The target is a small phage protein from Eubacteriales. The site in question is a mostly helical surface with a short loop at one edge, and the binder is an antibody Fv made of a heavy and a light variable domain.

Target sequence: MNEFAKMIYEQWSKDNDDRNVYFQKGKELHEELQEILSYKLSEKVYMEFCESCLEVEENAFIDGFAYACKCISNGKIEFGGADHE

Starting Fv: VH: QVQLLESGGGLVQPGRSLRLSCAASGFTLRNYEMHWVRQPPGKGLEWVSGSYQYDRTTVYADSVKGRFTISRDSAKNSLHLQMNSLRVEDTALYYCAKAEYIPSPDGDDITLKVIWGQGTMVTVSS VL: AIRMTQSPSSLSASVGDRVTITCRASQSIGEYLNWYQQKPGKAPNLLIYAADYLESGVPSRFSGSGSGTDFTLTISSLQPEDFATYYCQQNKDDAYTFGGGTKVEIK

In silico complex, binder last:
């Protein structure tokens, strides 16, 4: 499940790389950091923030995928299987 | 090995359109700042457009705003520049460039690395 | 957009000379200034970033200074391989504007 979900996440991420609406607050943060921090600290903090956002995105996607699969299984609906209630 | 390979240049008449491509290898395009920079023959560098990671901000030089569109194709791992309503002054060698911030070994600093392609020539002439 | 004014537009110098190139931004850009070197027929190469940090492999005769609006690139002792065109570039905002360039020629 976990490795399959990662494969789906990677393909979904490639297919939906224009999801910038989810990152408007991050861009506002970058602009604020540039005004109050040194160059190197501002860019380091922002880079680490972006990496953290990617980690959260991937983990949330994988957990959500697994949760949806559990809900489908518990609802006794099979996609391509023979299991019946 | 990180590489950028531009293509799609050529000779076109004013008012026509051209689509440039920049194929990226050795890295995933999605994760980096990407830019188009042009250089008219015998003249200086002119930044044309940028596309930024995560916030998907696209920015254009005033001279091309409304006529050029930068975009990414994640399936092909490529950057594109759609150039409409071309003018003689758009004649230039067009470079694709990748900008990346890398942490320094001591962890307190970052370094900037910029990788350029070889360029693709666009000539706008009657 | 932030405008970058670079001077001189060209200069002639001899091997061993100290060369100074200046760049001025139309508004404060902090330390967000890069310097590039370009030789004929080649793509530009980054020399200096963050106003005064040398890129890996760049000789120590190159140095950068400045902050805010006024910036300087210095070559302490010009070598034959340094005859090239030099560009400053701001990267404070999303529009990464270049200066007009300085062509350094052999006298």
């Amino acid at each position: 499940m976990n490795e399959f979900a990662k494969m789906i996440y990677e393909q979904w991420s490639k297919d939906n790389d224009d999801r910038n609406v989810y990152f408007q607050k991050g861009k506002e943060l970058h602009e604020e950091l540039q005004e109050i921090l040194s160059y190197k600290l501002s860019e380091k903090v922002y880079m680490e923030f972006c990496e953290s956002c990617l980690e959260v995105e991937e983990n949330a996607f994988i957990d959500g995928f697994a949760y949806a699969c559990k809900c489908i299984s518990n609802g006794k609906i099979e996609f391509g299987g023979a299991d019946h209630e | 090995q990180v590489q950028l390979l531009e293509s799609g240049g050529g000779l076109v008449q004013p008012g026509r359109s051209l689509r440039l491509s920049c194929a990226a290898s050795g890295f995933t395009l999605r994760n980096y700042e990407m830019h188009w920079v042009r250089q008219p023959p015998g003249k200086g560098l002119e930044w044309v457009s940028g596309s930024y990671q995560y916030d998907r901000t696209t920015v254009y030089a005033d001279s091309v705003k409304g006529r050029f569109t930068i975009s990414r194709d994640s399936a092909k791992n490529s950057l594109h520049l759609q150039m409409n309503s071309l003018r003689v002054e758009d004649t230039a060698l067009y470079y694709c460039a990748k900008a990346e911030y890398i942490p320094s070994p001591d962890g307190d600093d970052i370094t900037l690395k910029v990788i350029w392609g070889q360029g693709t020539m666009v000539t706008v002439s009657s | 957009a932030i405008r970058m004014t670079q001077s001189p537009s060209s200069l002639s110098a001899s091997v061993g000379d100290r060369v100074t190139i200046t760049c001025r931004a139309s508004q404060s850009i902090g330390e967000y200034l890069n310097w590039y070197q370009q030789k004929p027929g080649k793509a530009p190469n980054l020399l200096i970033y963050a106003a005064d940090y040398l890129e890996s492999g760049v000789p120590s005769r190159f140095s950068g200074s400045g902050s805010g609006t006024d910036f300087t690139l210095t070559i302490s002792s010009l070598q034959p391989e340094d005859f090239a065109t030099y560009y400053c570039q701001q990267n404070k905002d999303d529009a990464y504007t270049f200066g007009g360039g300085t062509k350094v020629e052999i006298k």

Every structure and binding outcome here is computed, and none has been measured. Numbering runs sequentially along each chain instead of following an antibody scheme. Binder residues are labelled heavy or light, and unlabelled ones belong to the target. Each mutant is built on and compared with the template, the best design so far. The starting Fv has no reliably predicted pose, so its contacts are unknown.

The first mutant is heavy Y54P, in CDR-H2. Predicted binding is essentially unchanged, and the template stays. Proline removes an aromatic ring and stiffens the backbone, but the pose remains uncertain.

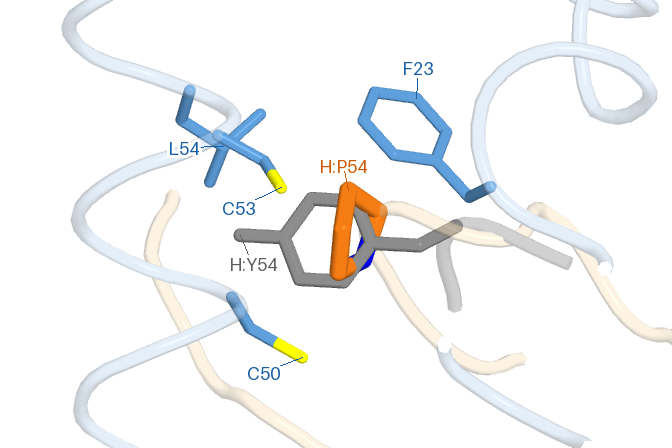
Heavy Y54P near target Phe23, Cys50 and Leu54, with the old side chain gray, the new one orange and target residues blue. Throughout, dashed lines are the polar contacts of just the one model drawn; some don't hold up in repeat predictions, and the text doesn't count them.

Light E31K reverses a charge in CDR-L1, again with no known contacts. It is disfavored by the calculation. Neither version settles on the target, so the structures offer no explanation.

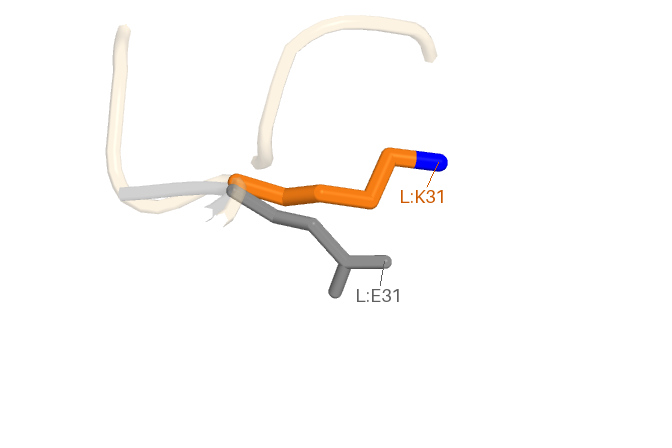
Light E31K, with the old binder laid onto the new pose and no target residue close enough to draw.

Heavy N31F/D108F with light Y49W puts large aromatics into CDR-H1, CDR-H3 and the light framework. Predicted affinity is lower. The added greasy surface yields no dependable pose, and the three effects cannot be separated.

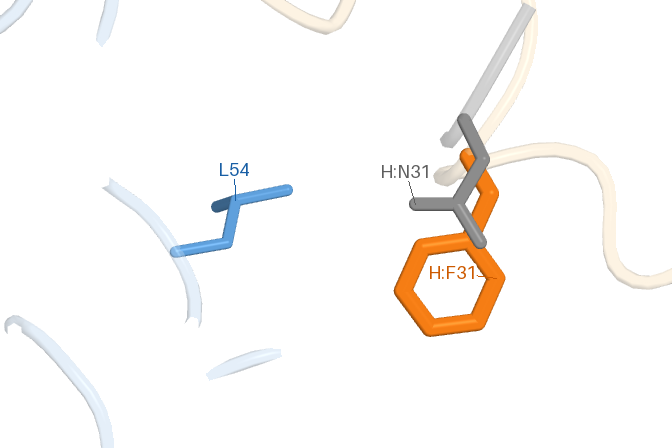
Heavy N31F beside target Leu54.

Heavy T111N with light D94E swaps a hydroxyl for an amide in CDR-H3 and lengthens an acid in CDR-L3, neither with an established partner. Predicted binding is improved, and this mutant becomes the template. A pose now emerges in which heavy Asn111 hydrogen-bonds to Lys40 and light Glu94 just reaches Lys27. Both side chains suit a lysine and may benefit from their extra reach, though either could be responsible.

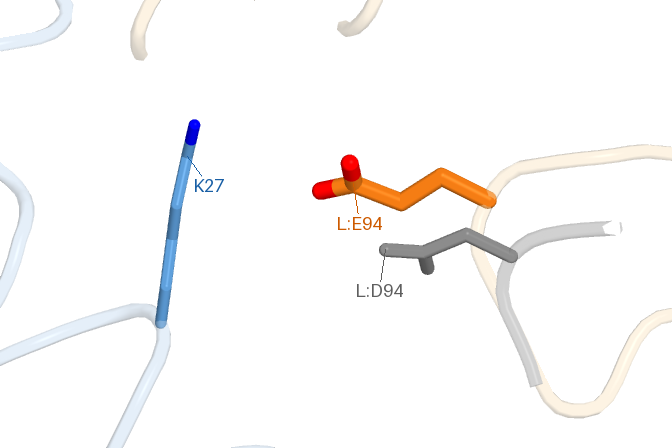
Light D94E beside target Lys27.

Heavy T57F replaces a CDR-H2 threonine that hydrogen-bonds to Lys27. Predicted binding is sharply reduced, and the pose becomes unreliable. Phenylalanine cannot make that bond and is probably too bulky for the spot.

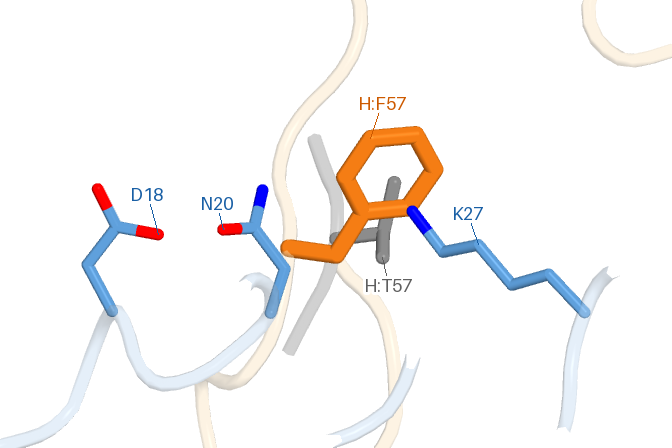
Heavy T57F laid onto the earlier pose, with target Asp18, Asn20 and Lys27.

Next is heavy Y54F/D108W with light K92Y. Heavy Tyr54 rests against Cys50 and Leu54, heavy Asp108 grazes Lys44, and light Lys92 in CDR-L3 forms a salt bridge with Glu35. The mutant badly underperforms in silico and has no clear placement. Losing the salt bridge is one plausible cause among three changes.

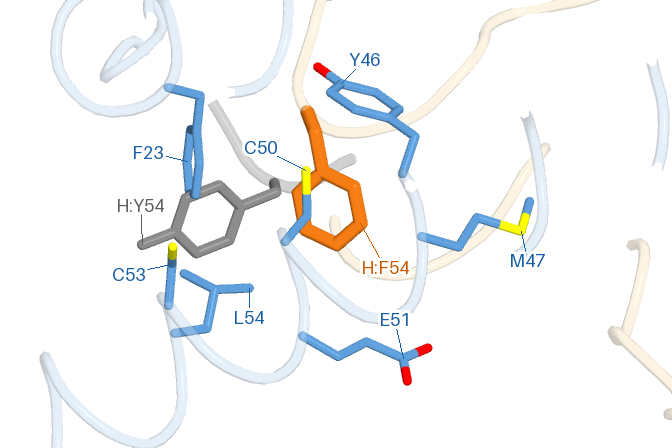
Heavy Y54F among target Phe23, Tyr46, Cys50 and Leu54.

Heavy Y54S/T57I alters both the ring lying on Cys50 and Leu54 and the threonine bonded to Lys27. The calculation strongly disfavors it, and no trustworthy pose remains. Serine is likely too small to cover the same surface, while isoleucine keeps threonine's branching without its hydroxyl.

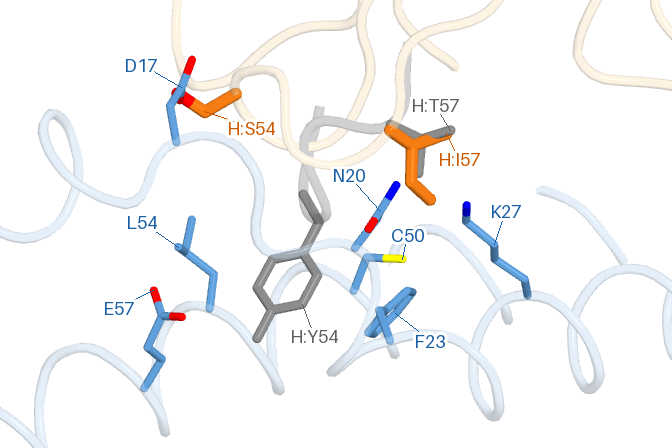
Heavy Y54S/T57I laid onto the earlier pose, with target Phe23, Lys27, Cys50 and Leu54.

Heavy D108N/I110L/L112Q lies within CDR-H3. Heavy Asp108 and heavy Leu112 only brush Lys44 and Tyr39, respectively, whereas heavy Ile110 nestles against Lys40, Glu43, Lys44 and Met47 and bonds to Lys40 through its backbone. Predicted affinity is much lower, with the pose again unresolved. Reshaping the well-connected isoleucine may matter, but the other replacements could also disturb the loop.

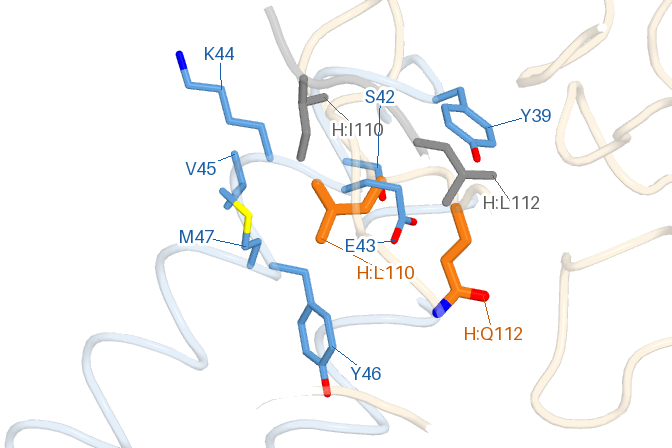
Heavy I110L/L112Q laid onto the earlier pose, with target Tyr39, Glu43, Lys44 and Met47.

Heavy Y54R trades the ring on Cys50 and Leu54 for a long, positive side chain. Predicted binding is greatly improved, making this the new template. Heavy Arg54 lies along Tyr46 and Cys50 and forms a salt bridge with Glu43. Heavy Asp55 gains a hydrogen bond to Tyr46, and the backbone of heavy Arg56 pairs with those of Arg19 and Asn20, although heavy Tyr101 loses Tyr39 and Glu43. Arginine seems to fit because its stem covers nonpolar surface while its tip reaches an acid, a combination that tyrosine, proline, phenylalanine and serine all lack.

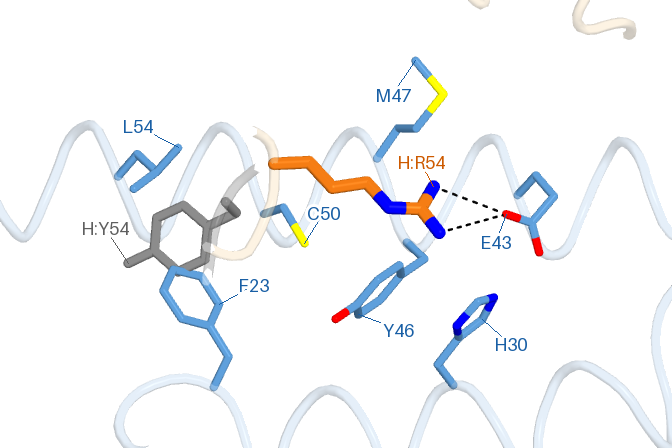
Heavy Y54R with target Glu43, Tyr46, Cys50 and Leu54.

In heavy D55T/T57S/I110L, the original aspartate touches Phe23 and Lys27 and bonds to Tyr46. The threonine contacts Asn20 and bonds to Lys27, and the isoleucine sits against Lys44 and Met47. These replacements are expected to hurt considerably. Heavy Thr55 keeps the packing but loses the Tyr46 bond, heavy Ser57 only skims Lys27, and heavy Leu110 shifts toward Glu43. The bridges from heavy Arg54 to Glu43 and heavy Arg56 to Asp17 vanish. New ones form to Glu57 and Glu58, suggesting that the binder has slid into a poorer register.

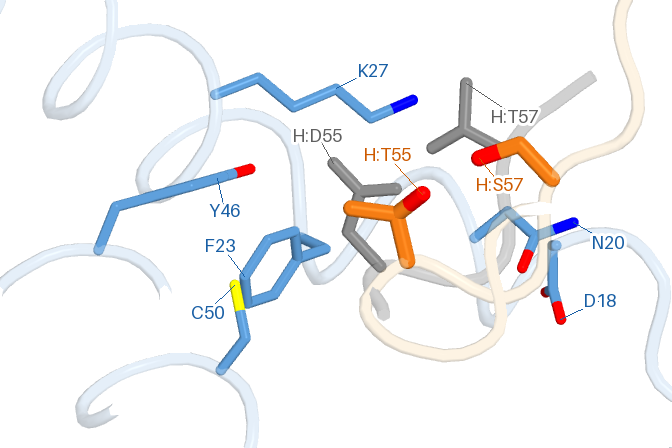
Heavy D55T/T57S with target Asn20, Phe23, Lys27 and Tyr46.

Heavy D55G with light N91D/K92F changes the aspartate bonded to Tyr46, an asparagine at the edge of Tyr39, and the lysine that holds Gln34 and Glu35. Predicted binding falls steeply, and the model cannot place the Fv with confidence. Stripping polar contacts from both chains at once is the likely cause.

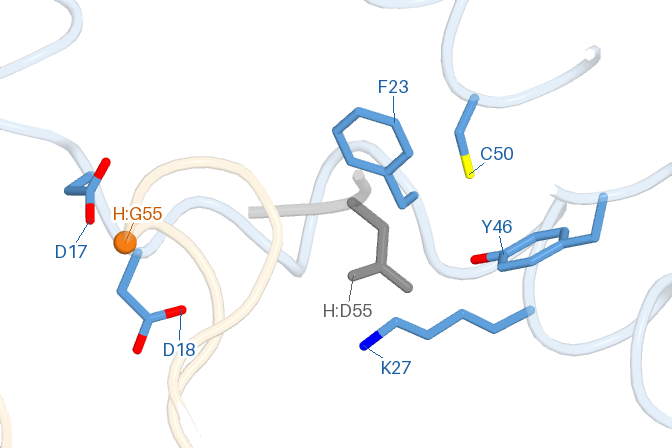
Heavy D55G laid onto the earlier pose, with target Phe23, Lys27 and Tyr46.

Heavy D55W/R56S with light K92Y changes the same aspartate and lysine, plus an arginine that bridges to Asp17, lies against Arg19 and Phe23, and makes backbone bonds to Arg19 and Asn20. It is heavily disfavored in the calculation and leaves no settled pose. Serine would relieve the like-charge approach to Arg19, but the combined loss of salt bridges and the bulk of tryptophan probably outweigh that.

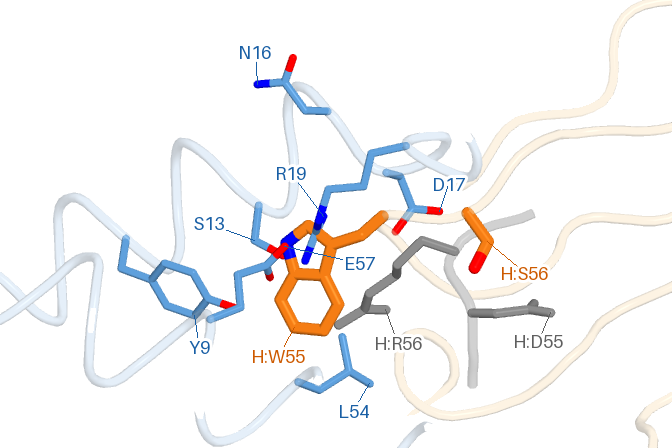
Heavy D55W/R56S laid onto the earlier pose, with target Ser13, Asp17, Arg19 and Leu54.

Light Y32D replaces a CDR-L1 tyrosine that lies across Gln34, Tyr39 and Glu43 and hydrogen-bonds to Ser42 and Glu43. Predicted affinity drops sharply and the pose dissolves. This lone replacement suggests that the tyrosine is an anchor: aspartate cannot cover the same surface, and it brings a negative charge toward Glu43.

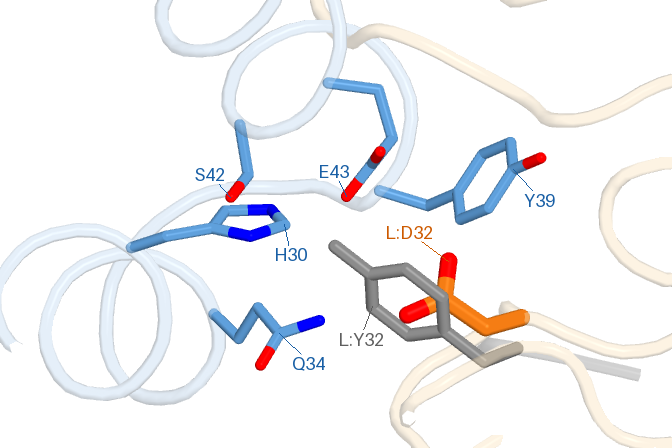
Light Y32D laid onto the earlier pose, with target Gln34, Tyr39, Ser42 and Glu43.

Heavy T57P/D109Q with light Y49R involves the threonine bonded to Lys27, an aspartate bridged to Lys40, and a framework tyrosine resting on Lys40. The mutant falls far behind in silico, with no credible pose. Removing an acid and adding a base beside Lys40 should be unfavorable, and proline also forfeits the Lys27 bond.

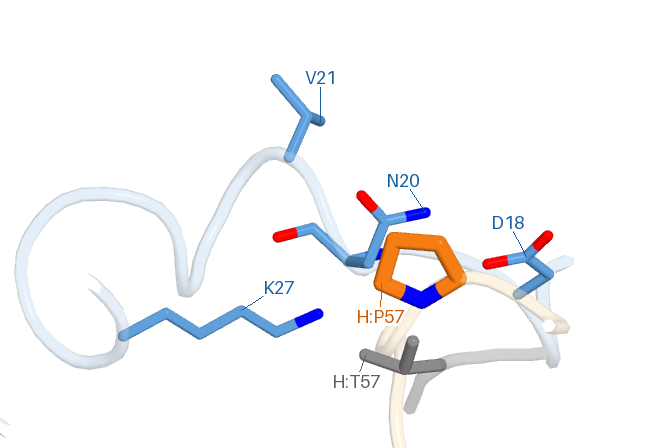
Heavy T57P laid onto the earlier pose, with target Asp18, Asn20 and Lys27.

Heavy D55V/Y101F with light Y53F replaces the aspartate bonded to Tyr46 and takes the hydroxyls off tyrosines touching Met47 and Lys40, respectively. Predicted binding is much reduced. Light Phe53 stays on Lys40, heavy Phe101 moves to Tyr39 and Glu43, and heavy Val55 meets Phe23 and Cys50 without bonding to Tyr46. Heavy Arg54 swaps Glu43 for Glu51, and heavy Arg56 releases Asp17. The aspartate may help hold this loop in register, though it is never changed alone.

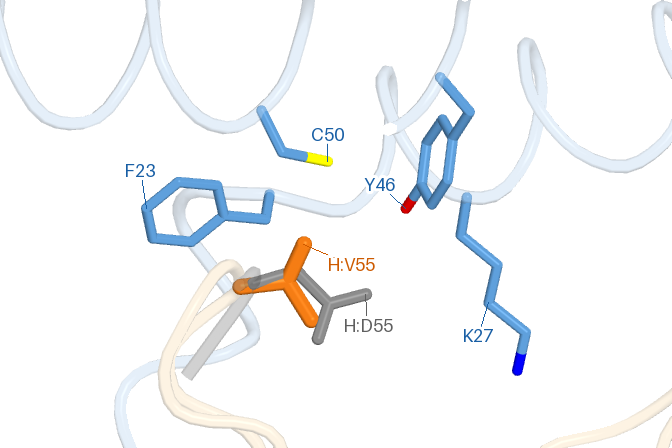
Heavy D55V with target Phe23, Lys27, Tyr46 and Cys50.

Heavy S51D/I110L with light Y32V changes a CDR-H2 serine that grazes Asp17, the isoleucine on Lys44 and Met47, and the tyrosine spanning Gln34, Tyr39 and Glu43. The calculation disfavors it by a wide margin. Heavy Leu110 remains well packed, but light Val32 keeps only Tyr39 and heavy Asp51 finds no stable partner. Heavy Arg56 loses its bonds to Asp17, Arg19 and Asn20. The missing ring and an acid introduced near Asp17 are both plausible causes.

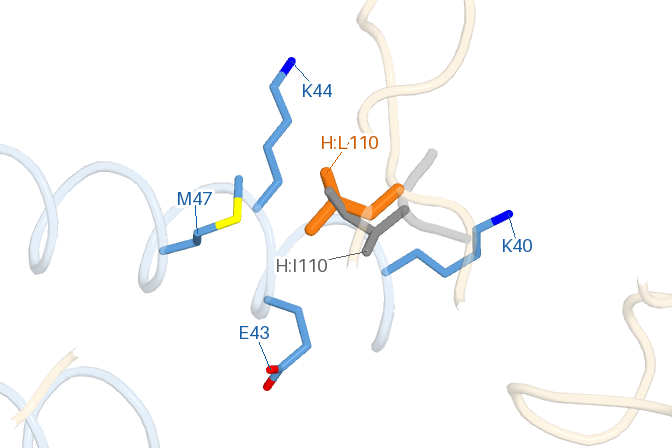
Heavy I110L with target Lys40, Glu43, Lys44 and Met47.

Heavy P103D with light G30V/Y53I replaces a CDR-H3 proline and a CDR-L1 glycine, neither in steady contact, and the CDR-L2 tyrosine on Lys40. The mutant outperforms in silico and takes over as the template. Heavy Asp103 forms a salt bridge with Lys44, light Val30 brushes Gln34 and Glu35, and light Ile53 still leans on Lys40. Light Tyr32 loses its Ser42 bond, and light Lys92 its backbone bond to Gln34. The new charge pair is an attractive explanation, but it is not tested separately.

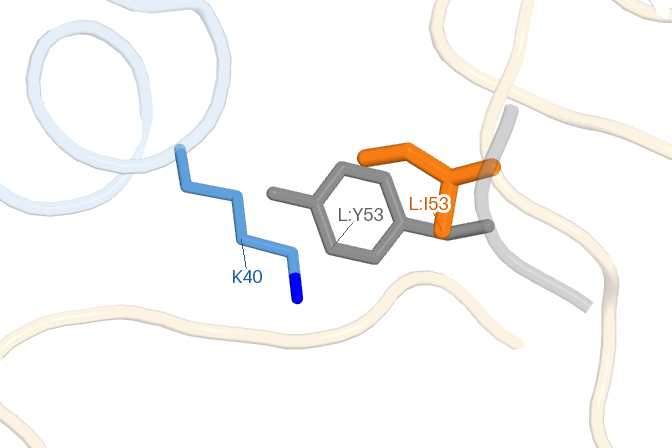
Light Y53I beside target Lys40.

Heavy D108Q with light Y32Q puts glutamine in place of the aspartate skimming Lys44 and the tyrosine that covers Gln34 and Tyr39 and bonds to Glu43. Predicted affinity is far lower. Heavy Gln108 stays peripheral, near Leu41 and Lys44, while light Gln32 retains Gln34 and Tyr39 but loses Glu43. The salt bridges to Asp17 and Glu35 also disappear. As with aspartate and valine at light position 32, the absent tyrosine is the likeliest problem.

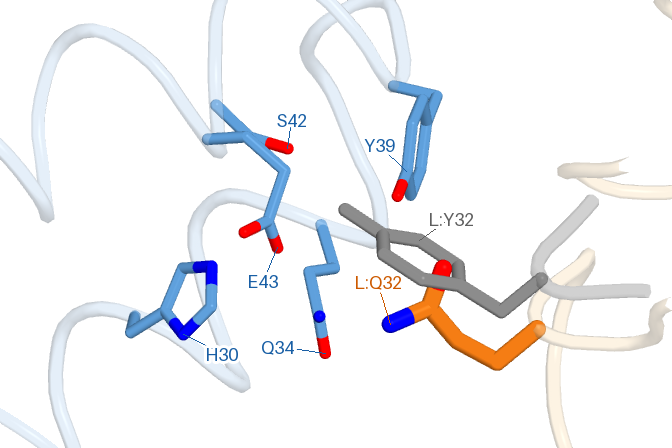
Light Y32Q with target Gln34, Tyr39, Ser42 and Glu43.

The best design overall carries heavy Y54R/P103D/T111N and light G30V/Y53I/D94E. Its predicted binding is far better than that of the starting Fv, although the modelled interface is only moderately confident.

Final Fv: VH: QVQLLESGGGLVQPGRSLRLSCAASGFTLRNYEMHWVRQPPGKGLEWVSGSYQRDRTTVYADSVKGRFTISRDSAKNSLHLQMNSLRVEDTALYYCAKAEYIDSPDGDDINLKVIWGQGTMVTVSS VL: AIRMTQSPSSLSASVGDRVTITCRASQSIVEYLNWYQQKPGKAPNLLIYAADILESGVPSRFSGSGSGTDFTLTISSLQPEDFATYYCQQNKDEAYTFGGGTKVEIK

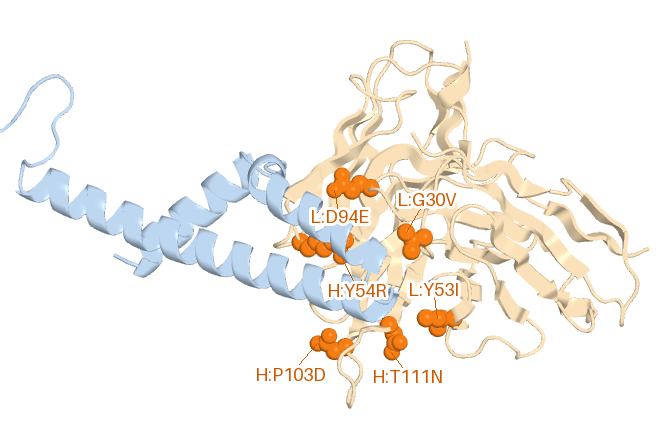
The final complex, with the target pale blue, the binder pale orange and side chains that differ from the start as orange spheres.

The predictions favor a binder that matches this target's scattered charges while covering the nonpolar surface between them. The clearest preferences, each supported by a single replacement, are arginine at heavy 54 for Glu43, Tyr46 and Cys50, a small hydrogen-bonding threonine at heavy 57 for Lys27, and tyrosine at light 32 for Gln34, Tyr39 and Glu43.

Combined replacements give weaker support for aspartate at heavy 55 beside Tyr46, arginine at heavy 56 facing Asp17, lysine at light 92 facing Glu35, and isoleucine at heavy 110 against Glu43 and Lys44. The target's lysines appear to suit acids or amides, with light Glu94 bridging to Lys27, heavy Asp103 to Lys44, and heavy Asn111 bonding to Lys40. The calculations argue against shrinking light Tyr32, putting bulky hydrophobic groups in place of the polar CDR-H2 contacts, or giving up established salt bridges.